# Designing a minibinder against a cupin domain

An exposed β-strand poses a particular chemical problem. Its backbone offers hydrogen bonds that almost any partner strand could supply, so a binder must also suit the surrounding side chains. Our target, a cupin domain from Actinomycetes, presents such a strand amid aliphatic, aromatic and charged groups.

Target sequence: MNVVRFSPGARTAWHCHAVGQTLQVTEGFGLVQSRGGEVIVMRPGDTVHTPPGEWHWHGAAPDHFMTHLAMWEGPGEGGGPESEWGDHVTDEEYRTR

Starting minibinder, 63 residues: GKYYSENPRIYRDKSDGSYLVASKEGNYIEVYTTSDDKDEVIKWARENFIDFKQYSDIEEIDL

The two are predicted to dock like this:
Amino acid sequence: MNVVRFSPGARTAWHCHAVGQTLQVTEGFGLVQSRGGEVIVMRPGDTVHTPPGEWHWHGAAPDHFMTHLAMWEGPGEGGGPESEWGDHVTDEEYRTR
Amino acid sequence: GKYYSENPRIYRDKSDGSYLVASKEGNYIEVYTTSDDKDEVIKWARENFIDFKQYSDIEEIDL
Repeated sequence: MNVVRFSPGARTAWHCHAVGQTLQVTEGFGLVQSRGGEVIVMRPGDTVHTPPGEWHWHGAAPDHFMTHLAMWEGPGEGGGPESEWGDHVTDEEYRTR
Repeated sequence: GKYYSENPRIYRDKSDGSYLVASKEGNYIEVYTTSDDKDEVIKWARENFIDFKQYSDIEEIDL
């Protein structure tokens, strides 16, 4: 389990994992989007689960930092054993969804 | 603002293949910026940290 803090504007690329990941937001405001869905705001106390194989990205909101705990399904440390990599989240995607 | 005593490094995120400027202490990771372009994150780090040192090897990290 890791504690990860994103500075304003920082975010992951699109990706998916072979196992599920749960994020629990502890500070600030974050964004998360699954492929085909809308950008969702994450707030302190929110728990967000990304199922195995679901393409997504997450990060801090444009004007706020965001801190979250990251937890993986099954044994192992953070990051998960297998991931597929997609494209960087463009500023247009980041702002409009 | 900026952190003078921080020693950020360039990492590659194992989950998504992106490059990031981050600092890590134990299980705590602070991610300052990310990009698909290694040279962009190196430039960003040089512009925002006084004592930034560029390493030839880029470590992988799990977020």

All structures and binding effects here are computed predictions, with no experimental measurement behind them.

In the starting model, binder residues Asn27, Ile29 and Val31 pair backbone to backbone with target Val3, Arg5 and Ser7. Binder residues 12 to 16 lie against target Ala13, His15 and Trp85, while the binder's tail reaches target Asn2, Val4, Gly78 and Gly79.

Each design applies several swaps to the baseline, the best design so far, and is compared with it. Because the swaps come together, any explanation involving just one is an inference.

## 1. Smaller side chains

Here Asn27Ala + Val31Ala + Asp36Ser sharply lowers predicted binding. The model cannot place this binder reliably, so we reason from the baseline. Alanine can still make backbone hydrogen bonds, but it favors strands less than valine and offers less surface to target Phe6. Serine also shortens the side chain resting against target His88.

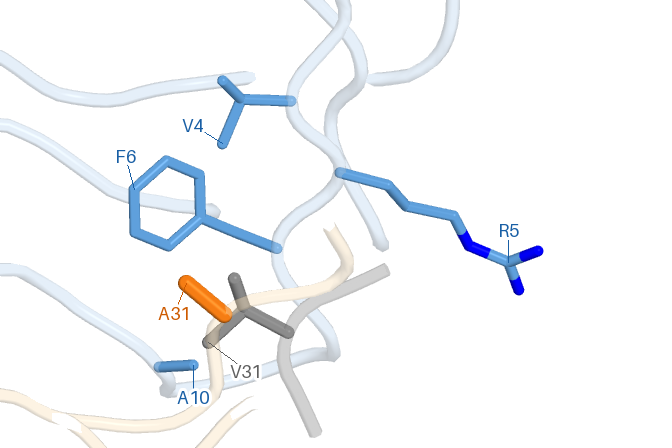
Val31Ala near target Arg5 and Phe6, with the old side chain gray, the new one orange and target residues blue. Dashes in these pictures mark polar contacts in a single prediction; the discussion ignores those that don't recur across predictions.

## 2. Neighbors along the third strand

Should Glu30Tyr + Val31Asn + Tyr32Val be adopted, the target is expected to be held far more weakly. No dependable complex emerges. The swaps remove an acid beside target Arg5 and put a polar amide where valine meets target Phe6, both plausible costs. Binder Tyr32 only grazes the target in the baseline.

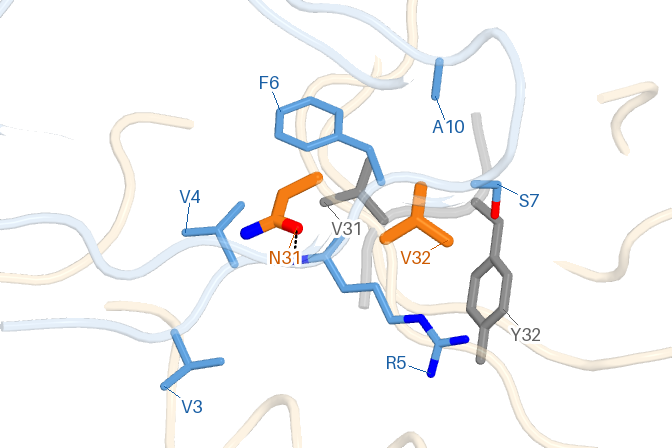
Val31Asn and Tyr32Val beside target Val3 through Ser7 and Ala10.

## 3. Acids and a histidine

Where Ser15His + Asn27Glu + Ile29Asp + Asp62Glu is made, modelled affinity falls steeply. The binding geometry becomes uncertain. Aspartate is a poor strand former, and at binder position 29 it may weaken the pairing with target Val3 and Arg5, although the other swaps could matter as much.

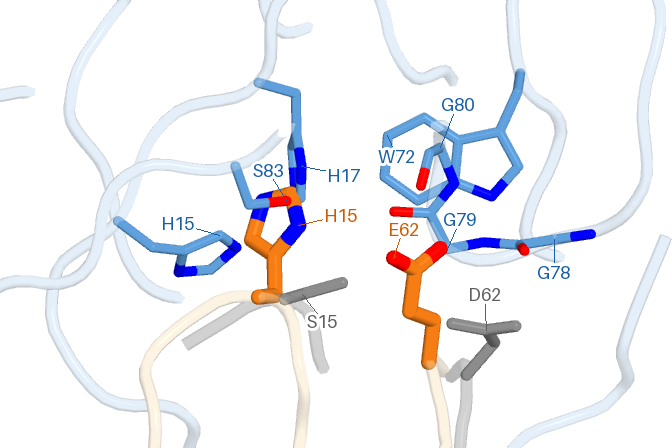
Ser15His and Asp62Glu laid onto the baseline pose, near target His15, Trp72 and Gly78 through Gly80.

## 4. Charge changes and a leucine

Here Asp16Lys + Tyr28Glu + Val31Leu greatly reduces predicted binding, with no trustworthy pose. In the baseline, binder Asp16 hydrogen-bonds to the backbone of target Ala13 and nestles against target His15. Lysine's longer, positive side chain cannot accept a hydrogen bond. Glutamate also replaces the ring covering target Val3.

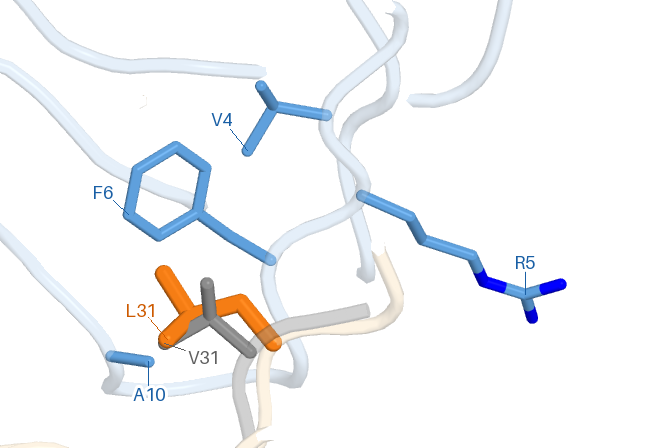
Val31Leu overlaid on the baseline pose, with target Val4, Arg5, Phe6 and Ala10.

## 5. A basic strand

Should Ile29Lys + Glu30Arg + Tyr32Arg be adopted, the prediction is a much weaker hold on the target. The model finds no convincing arrangement. These swaps cluster positive charge on the strand that runs alongside target Arg5, so repulsion is a reasonable suspect.

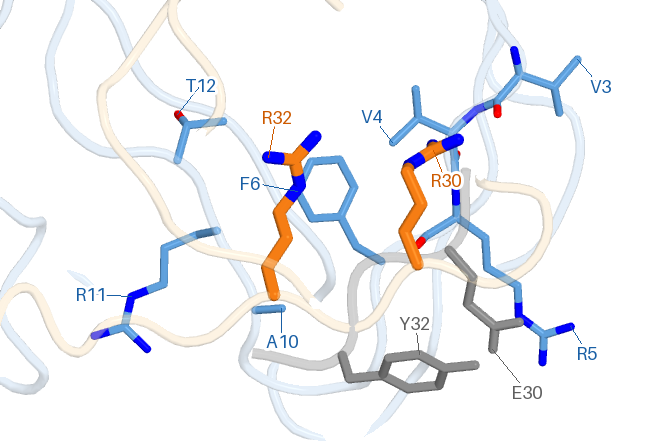
Tyr32Arg and Glu30Arg laid onto the baseline pose, near target Arg5 and Arg11.

## 6. Loop, strand and tail

Where Lys14Gln + Ile29Val + Ser35Asn + Leu63Gly is made, computed affinity drops heavily. The binder's position is unresolved. Valine is a conservative replacement for isoleucine, whereas glycine removes the whole side chain that lies against target Val4. Losing that nonpolar contact may contribute.

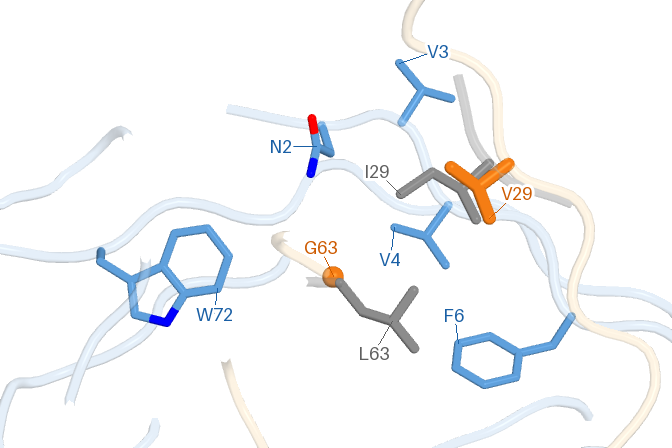
Ile29Val and Leu63Gly with target Asn2, Val3, Val4, Phe6 and Trp72.

## 7. Amide, hydroxyl and glycine

Here Asp16Asn + Tyr28Ser + Glu30Gly lowers predicted binding by a wide margin, leaving no reliable complex. Serine and glycine strip away the side chains covering target Val3 and Arg5, and glycine may loosen the strand. Asparagine keeps aspartate's shape near target His15 but loses its charge.

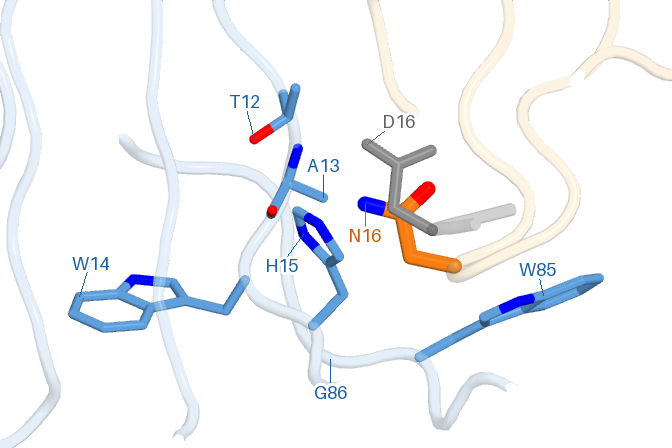
Asp16Asn overlaid on the baseline pose, near target Thr12, Ala13, His15 and Trp85.

## 8. Moving the charges

Should Ser15Asp + Asp16Lys + Asn27Asp + Val31Leu be adopted, the target is predicted to be held far less tightly. The pose is again doubtful. Moving the loop's acid along by one residue does not rescue the design. It shares Asp16Lys and Val31Leu with design 4, so their effects remain entangled.

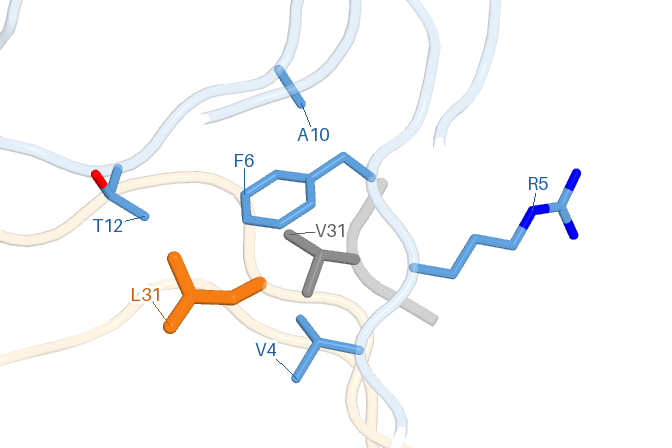
Val31Leu beside target Val4, Arg5, Phe6, Ala10 and Thr12.

## 9. Small hydroxyl side chains

Where Asp13Ser + Ile29Thr + Asp62Ser is made, predicted affinity climbs. Binder Thr29 gives up isoleucine's contact with target Asn2 but keeps the backbone pairing. Threonine is also β-branched, so it probably preserves the strand while tolerating water better. Binder Ser62 retains the backbone bond to target Asn2 and now hydrogen-bonds to the backbone of target Gly79. Binder Ser13, like the aspartate, only brushes target Trp85.

Elsewhere, binder Asp16 gains contact with target Thr12, binder Leu63 reaches target Phe6, and the backbone of binder Ser15 switches from target Trp85 to Ser83. All three swaps carry forward as the new baseline.

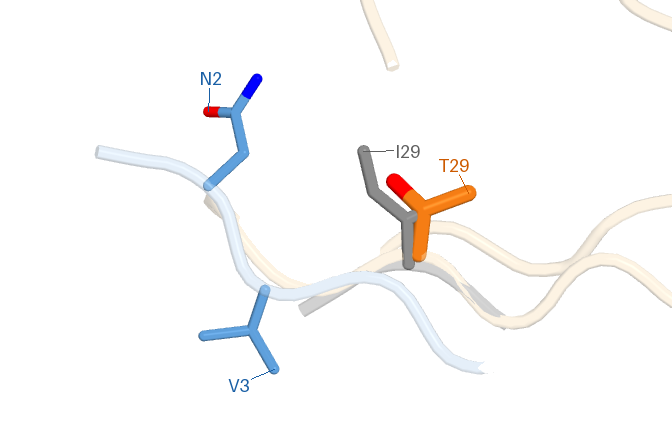
Ile29Thr beside target Asn2 and Val3.

## 10. Hydrophobic replacements

Here Lys14Val + Asp16Met + Tyr28Ile + Asp36Val strongly lowers predicted binding. Binder Met16 touches target Phe6 and Thr12 but abandons target Ala13 and His15. Binder Val14 loses the backbone bond to target Trp85, and the baseline's salt bridge between binder Glu30 and target Arg5 disappears. Contacts with target Val3 and His88 survive. Added nonpolar surface seems a poor trade for these polar interactions.

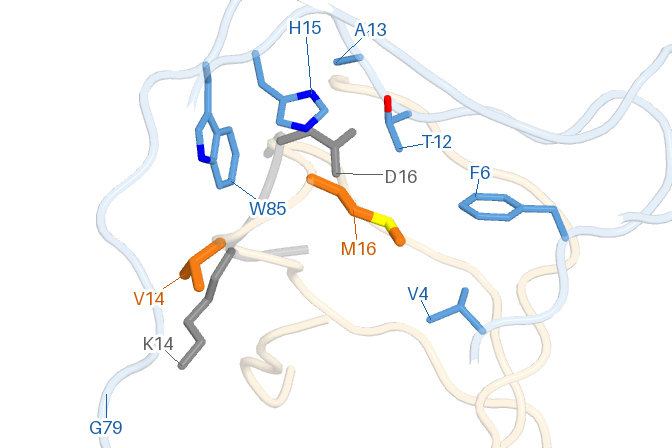
Asp16Met and Lys14Val among target Phe6, Thr12, Ala13, His15 and Trp85.

## 11. Related side chains

Should Arg12Lys + Tyr28His + Glu30Gln + Val31Ala be adopted, we expect a far weaker hold on the target. No credible pose results. Modest swaps can remove specific chemistry: glutamine cannot form a salt bridge with target Arg5, and lysine lacks the flat guanidinium that suits a ring like target Trp85.

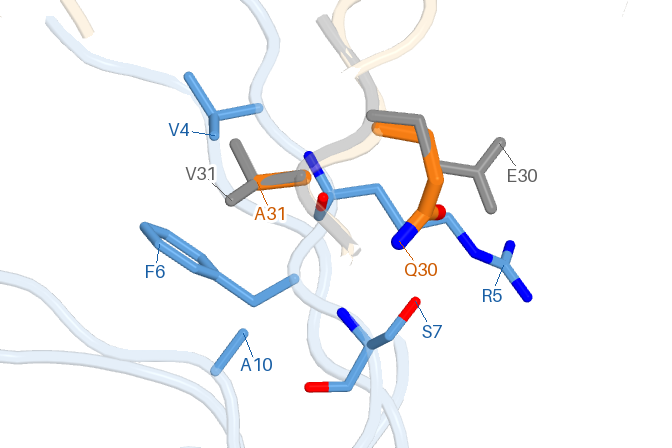
Glu30Gln and Val31Ala laid onto the baseline pose, near target Arg5, Phe6 and Ser7.

## 12. Along the paired edge

Where Asn27Asp + Thr29Ile + Glu30Ser + Val31Leu is made, modelled affinity falls a long way. The strand pairing survives, and binder Ile29 even touches target Val4. However, binder Ser30 hardly reaches target Arg5, and binder Asp27 lacks asparagine's bond to the backbone of target Met1. Binder Ser15 and Leu63 also release target Ser83 and Phe6, respectively. Pairing alone appears insufficient.

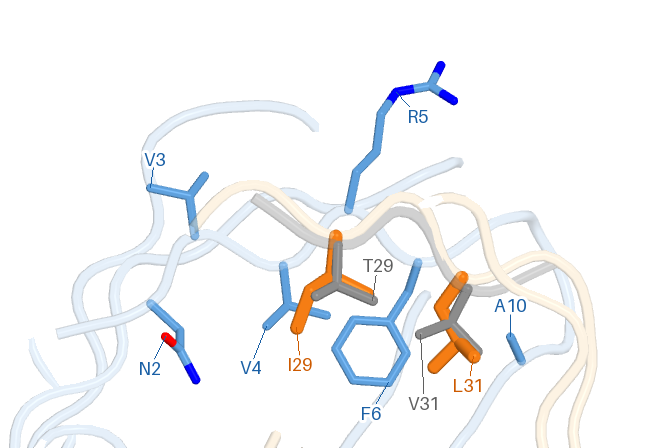
Val31Leu and Thr29Ile beside target Asn2 through Phe6.

## 13. Proline and glycine

Here Tyr3Phe + Asp16Asn + Glu30Pro + Ser35Gly cuts predicted binding severely, and the complex cannot be modelled with confidence. Proline removes the charge facing target Arg5 and, lacking a backbone NH, tends to disrupt sheets. Binder Asp16 also loses its charge, while binder Tyr3 has no steady target contact to lose.

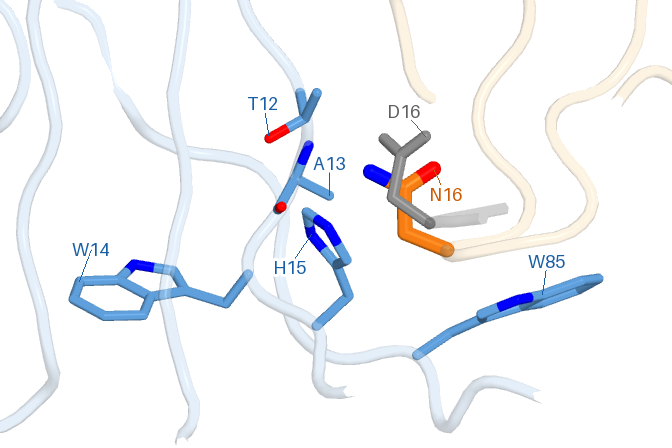
Asp16Asn overlaid on the baseline pose, near target Thr12 through His15 and Trp85.

## 14. At and away from the interface

Should Tyr4Asp + Ser15Asn + Asp36Lys + Val41Ala be adopted, the target is predicted to be held more tightly. Binder Lys36 keeps the contact with target His88 and adds a hydrogen bond to the backbone of target Gly86, plausibly because its long side chain can reach a carbonyl. Binder Asn15 rests against target Trp72, giving up the bond to target Ser83. Binder Leu63 trades target Phe6 for a backbone bond to target Gln21.

Binder positions 4 and 41 make no steady target contact, so the interface cannot explain any part they play. All four swaps join the baseline.

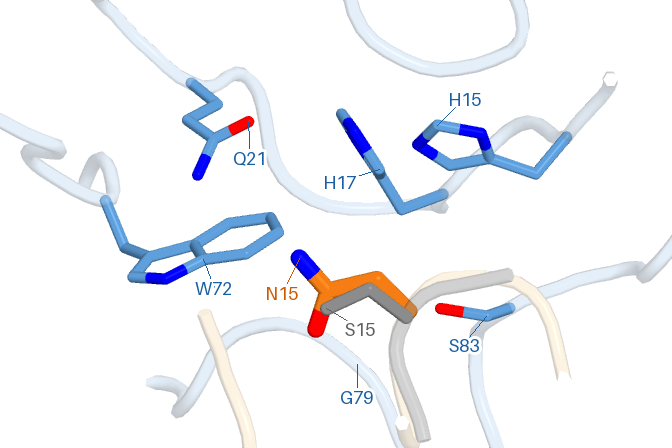
Ser15Asn near target His15, Gln21, Trp72 and Ser83.

## 15. Recasting the loop

Where Arg12Trp + Lys14Asp + Asp16Ile + Gly17Gln is made, predicted affinity plunges. No pose is dependable. In this baseline, binder Lys14 lies against target Gly79 and bonds through its backbone to target Gly80 and Trp85. The swaps may distort that loop, and isoleucine cannot reproduce aspartate's side-chain bond to target Ala13.

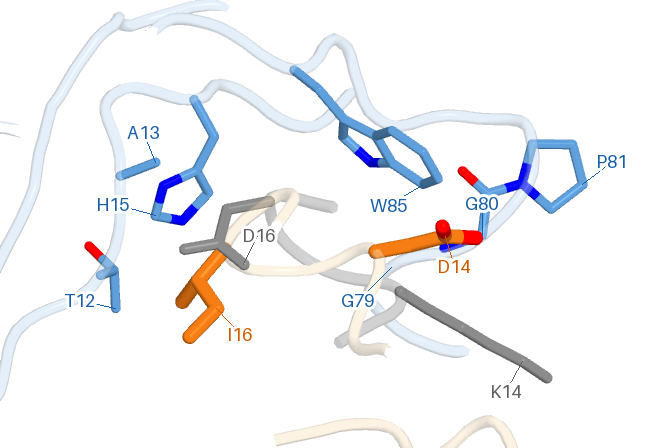
Asp16Ile and Lys14Asp laid onto the baseline pose, near target Ala13, His15, Gly80 and Trp85.

## 16. Redistributing bulk

Here Asp16Ala + Gly17Arg + Glu30Trp + Leu63Ile greatly lowers computed binding, without a reliable placement. Both binder acids are removed, and with them the groups that engage target Ala13 and Arg5. Isoleucine also changes the shape of the tail beside target Val4.

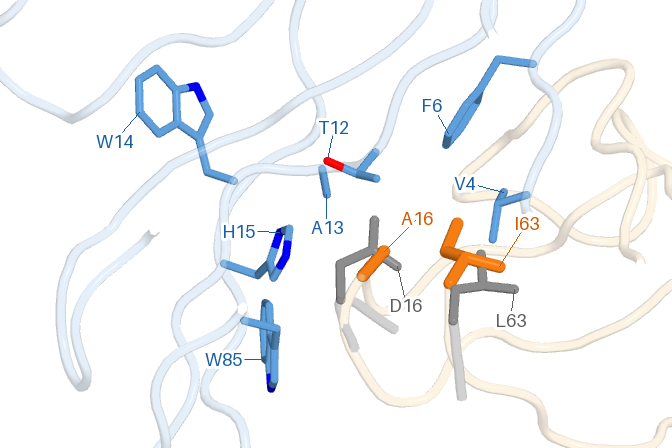
Leu63Ile and Asp16Ala with target Val4, Phe6, Ala13 and His15.

## 17. The strand and its flanking loops

Should Thr29Ala + Tyr32Glu + Lys36Leu + Ser62Arg be adopted, the expected hold on the target is much weaker. The geometry is uncertain. Leucine has no side-chain donor for target Gly86, alanine sacrifices β-branching, and arginine may crowd the target backbone at Gly78, where binder Ser62 now bonds.

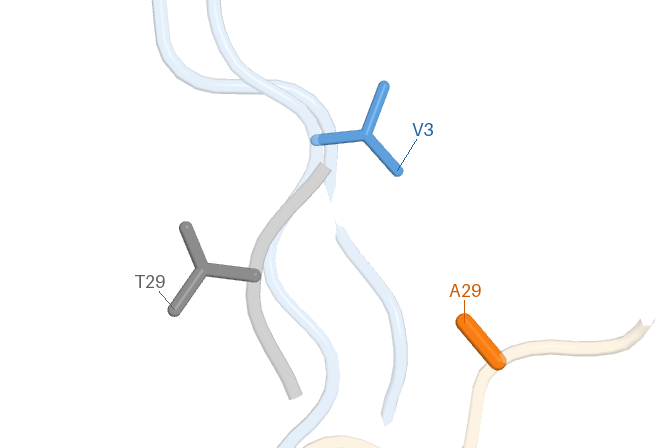
Thr29Ala overlaid on the baseline pose beside target Val3.

## 18. Tryptophan in the loop

Where Arg12Met + Asp16Trp + Thr29Glu is made, predicted affinity drops sharply. Binder Trp16 spreads across target Val4, Phe6, Thr12, His15, His58 and His68, while binder Met12 still meets target Trp85 and binder Glu29 stays paired. Yet binder Asn27, Ser62 and Leu63 lose their backbone bonds to target Val3, Asn2 and Gln21, respectively. The large ring may displace the binder, and new hydrogen bonds to target Ser7 and Ala13 apparently do not compensate.

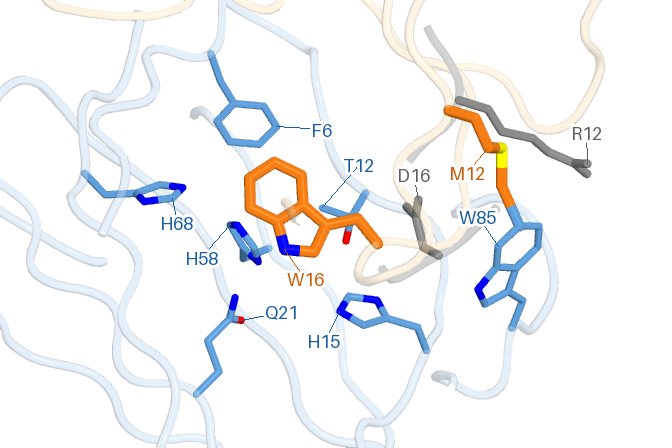
Asp16Trp and Arg12Met among target Phe6, His15, His58, His68 and Trp85.

## 19. Aliphatic groups on the strand

Here Lys14Ser + Thr29Ile + Val31Leu lowers predicted binding. Binder Ile29 adds contact with target Asn2 and Val4, and binder Leu31 reaches target Ala10. Binder Ser14 keeps the bond to target Trp85 and gains one to target Ser83, but lets go of target Gly79 and Gly80. Binder Leu63 shifts from target Val4 to Phe6. Those losses may outweigh the gains, though the contacts do not settle the cause.

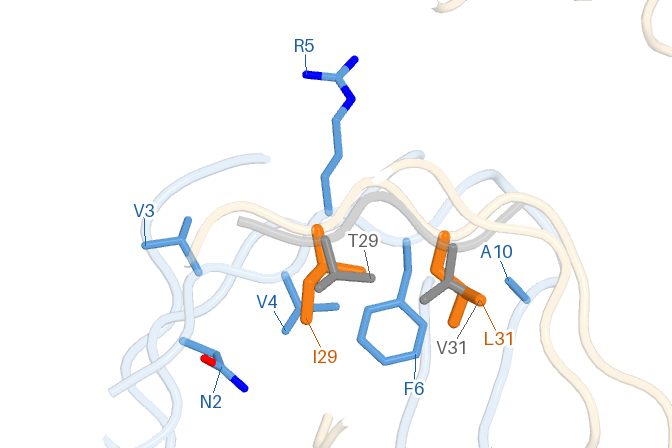
Val31Leu and Thr29Ile with target Asn2 through Phe6 and Ala10.

## The resulting binder

The best is design 14, which carries Tyr4Asp + Asp13Ser + Ser15Asn + Ile29Thr + Asp36Lys + Val41Ala + Asp62Ser. It is predicted to bind far better than the starting design, and its interface is modelled with confidence.

Final sequence: GKYDSENPRIYRSKNDGSYLVASKEGNYTEVYTTSKDKDEAIKWARENFIDFKQYSDIEEISL

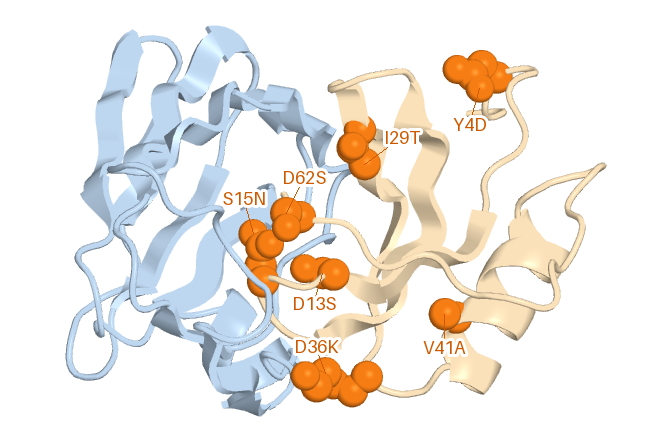
The whole final complex, with the target pale blue, the binder pale orange and side chains that differ from the start as orange spheres.

## What this target wants

The predictions favor a binder strand paired with target Val3, Arg5 and Ser7. Along it, they favor Asn27 bonding to target Met1, Tyr28 covering target Val3, a small β-branched Thr29, an acidic Glu30 facing target Arg5, and a compact Val31 against target Phe6. Binder Thr34 adds a bond to the backbone of target Arg11.

In the binder's loop, the favored arrangement puts Arg12 against target Trp85, Lys14 along target Gly79 and Gly80, Asn15 against target Trp72, and a short acid, Asp16, beside target Ala13 and His15. Farther along the binder, the predictions favor a long donor, Lys36, for target Gly86, a small polar Ser62 near target Gly78, and a nonpolar Leu63 on target Val4.

Every design replacing binder Asp16, Glu30 or Val31 is predicted to bind worse, although none isolates a single swap. The predictions also argue against glycine, proline or clustered positive charge in the pairing strand, and against adding hydrophobic bulk at the expense of existing hydrogen bonds.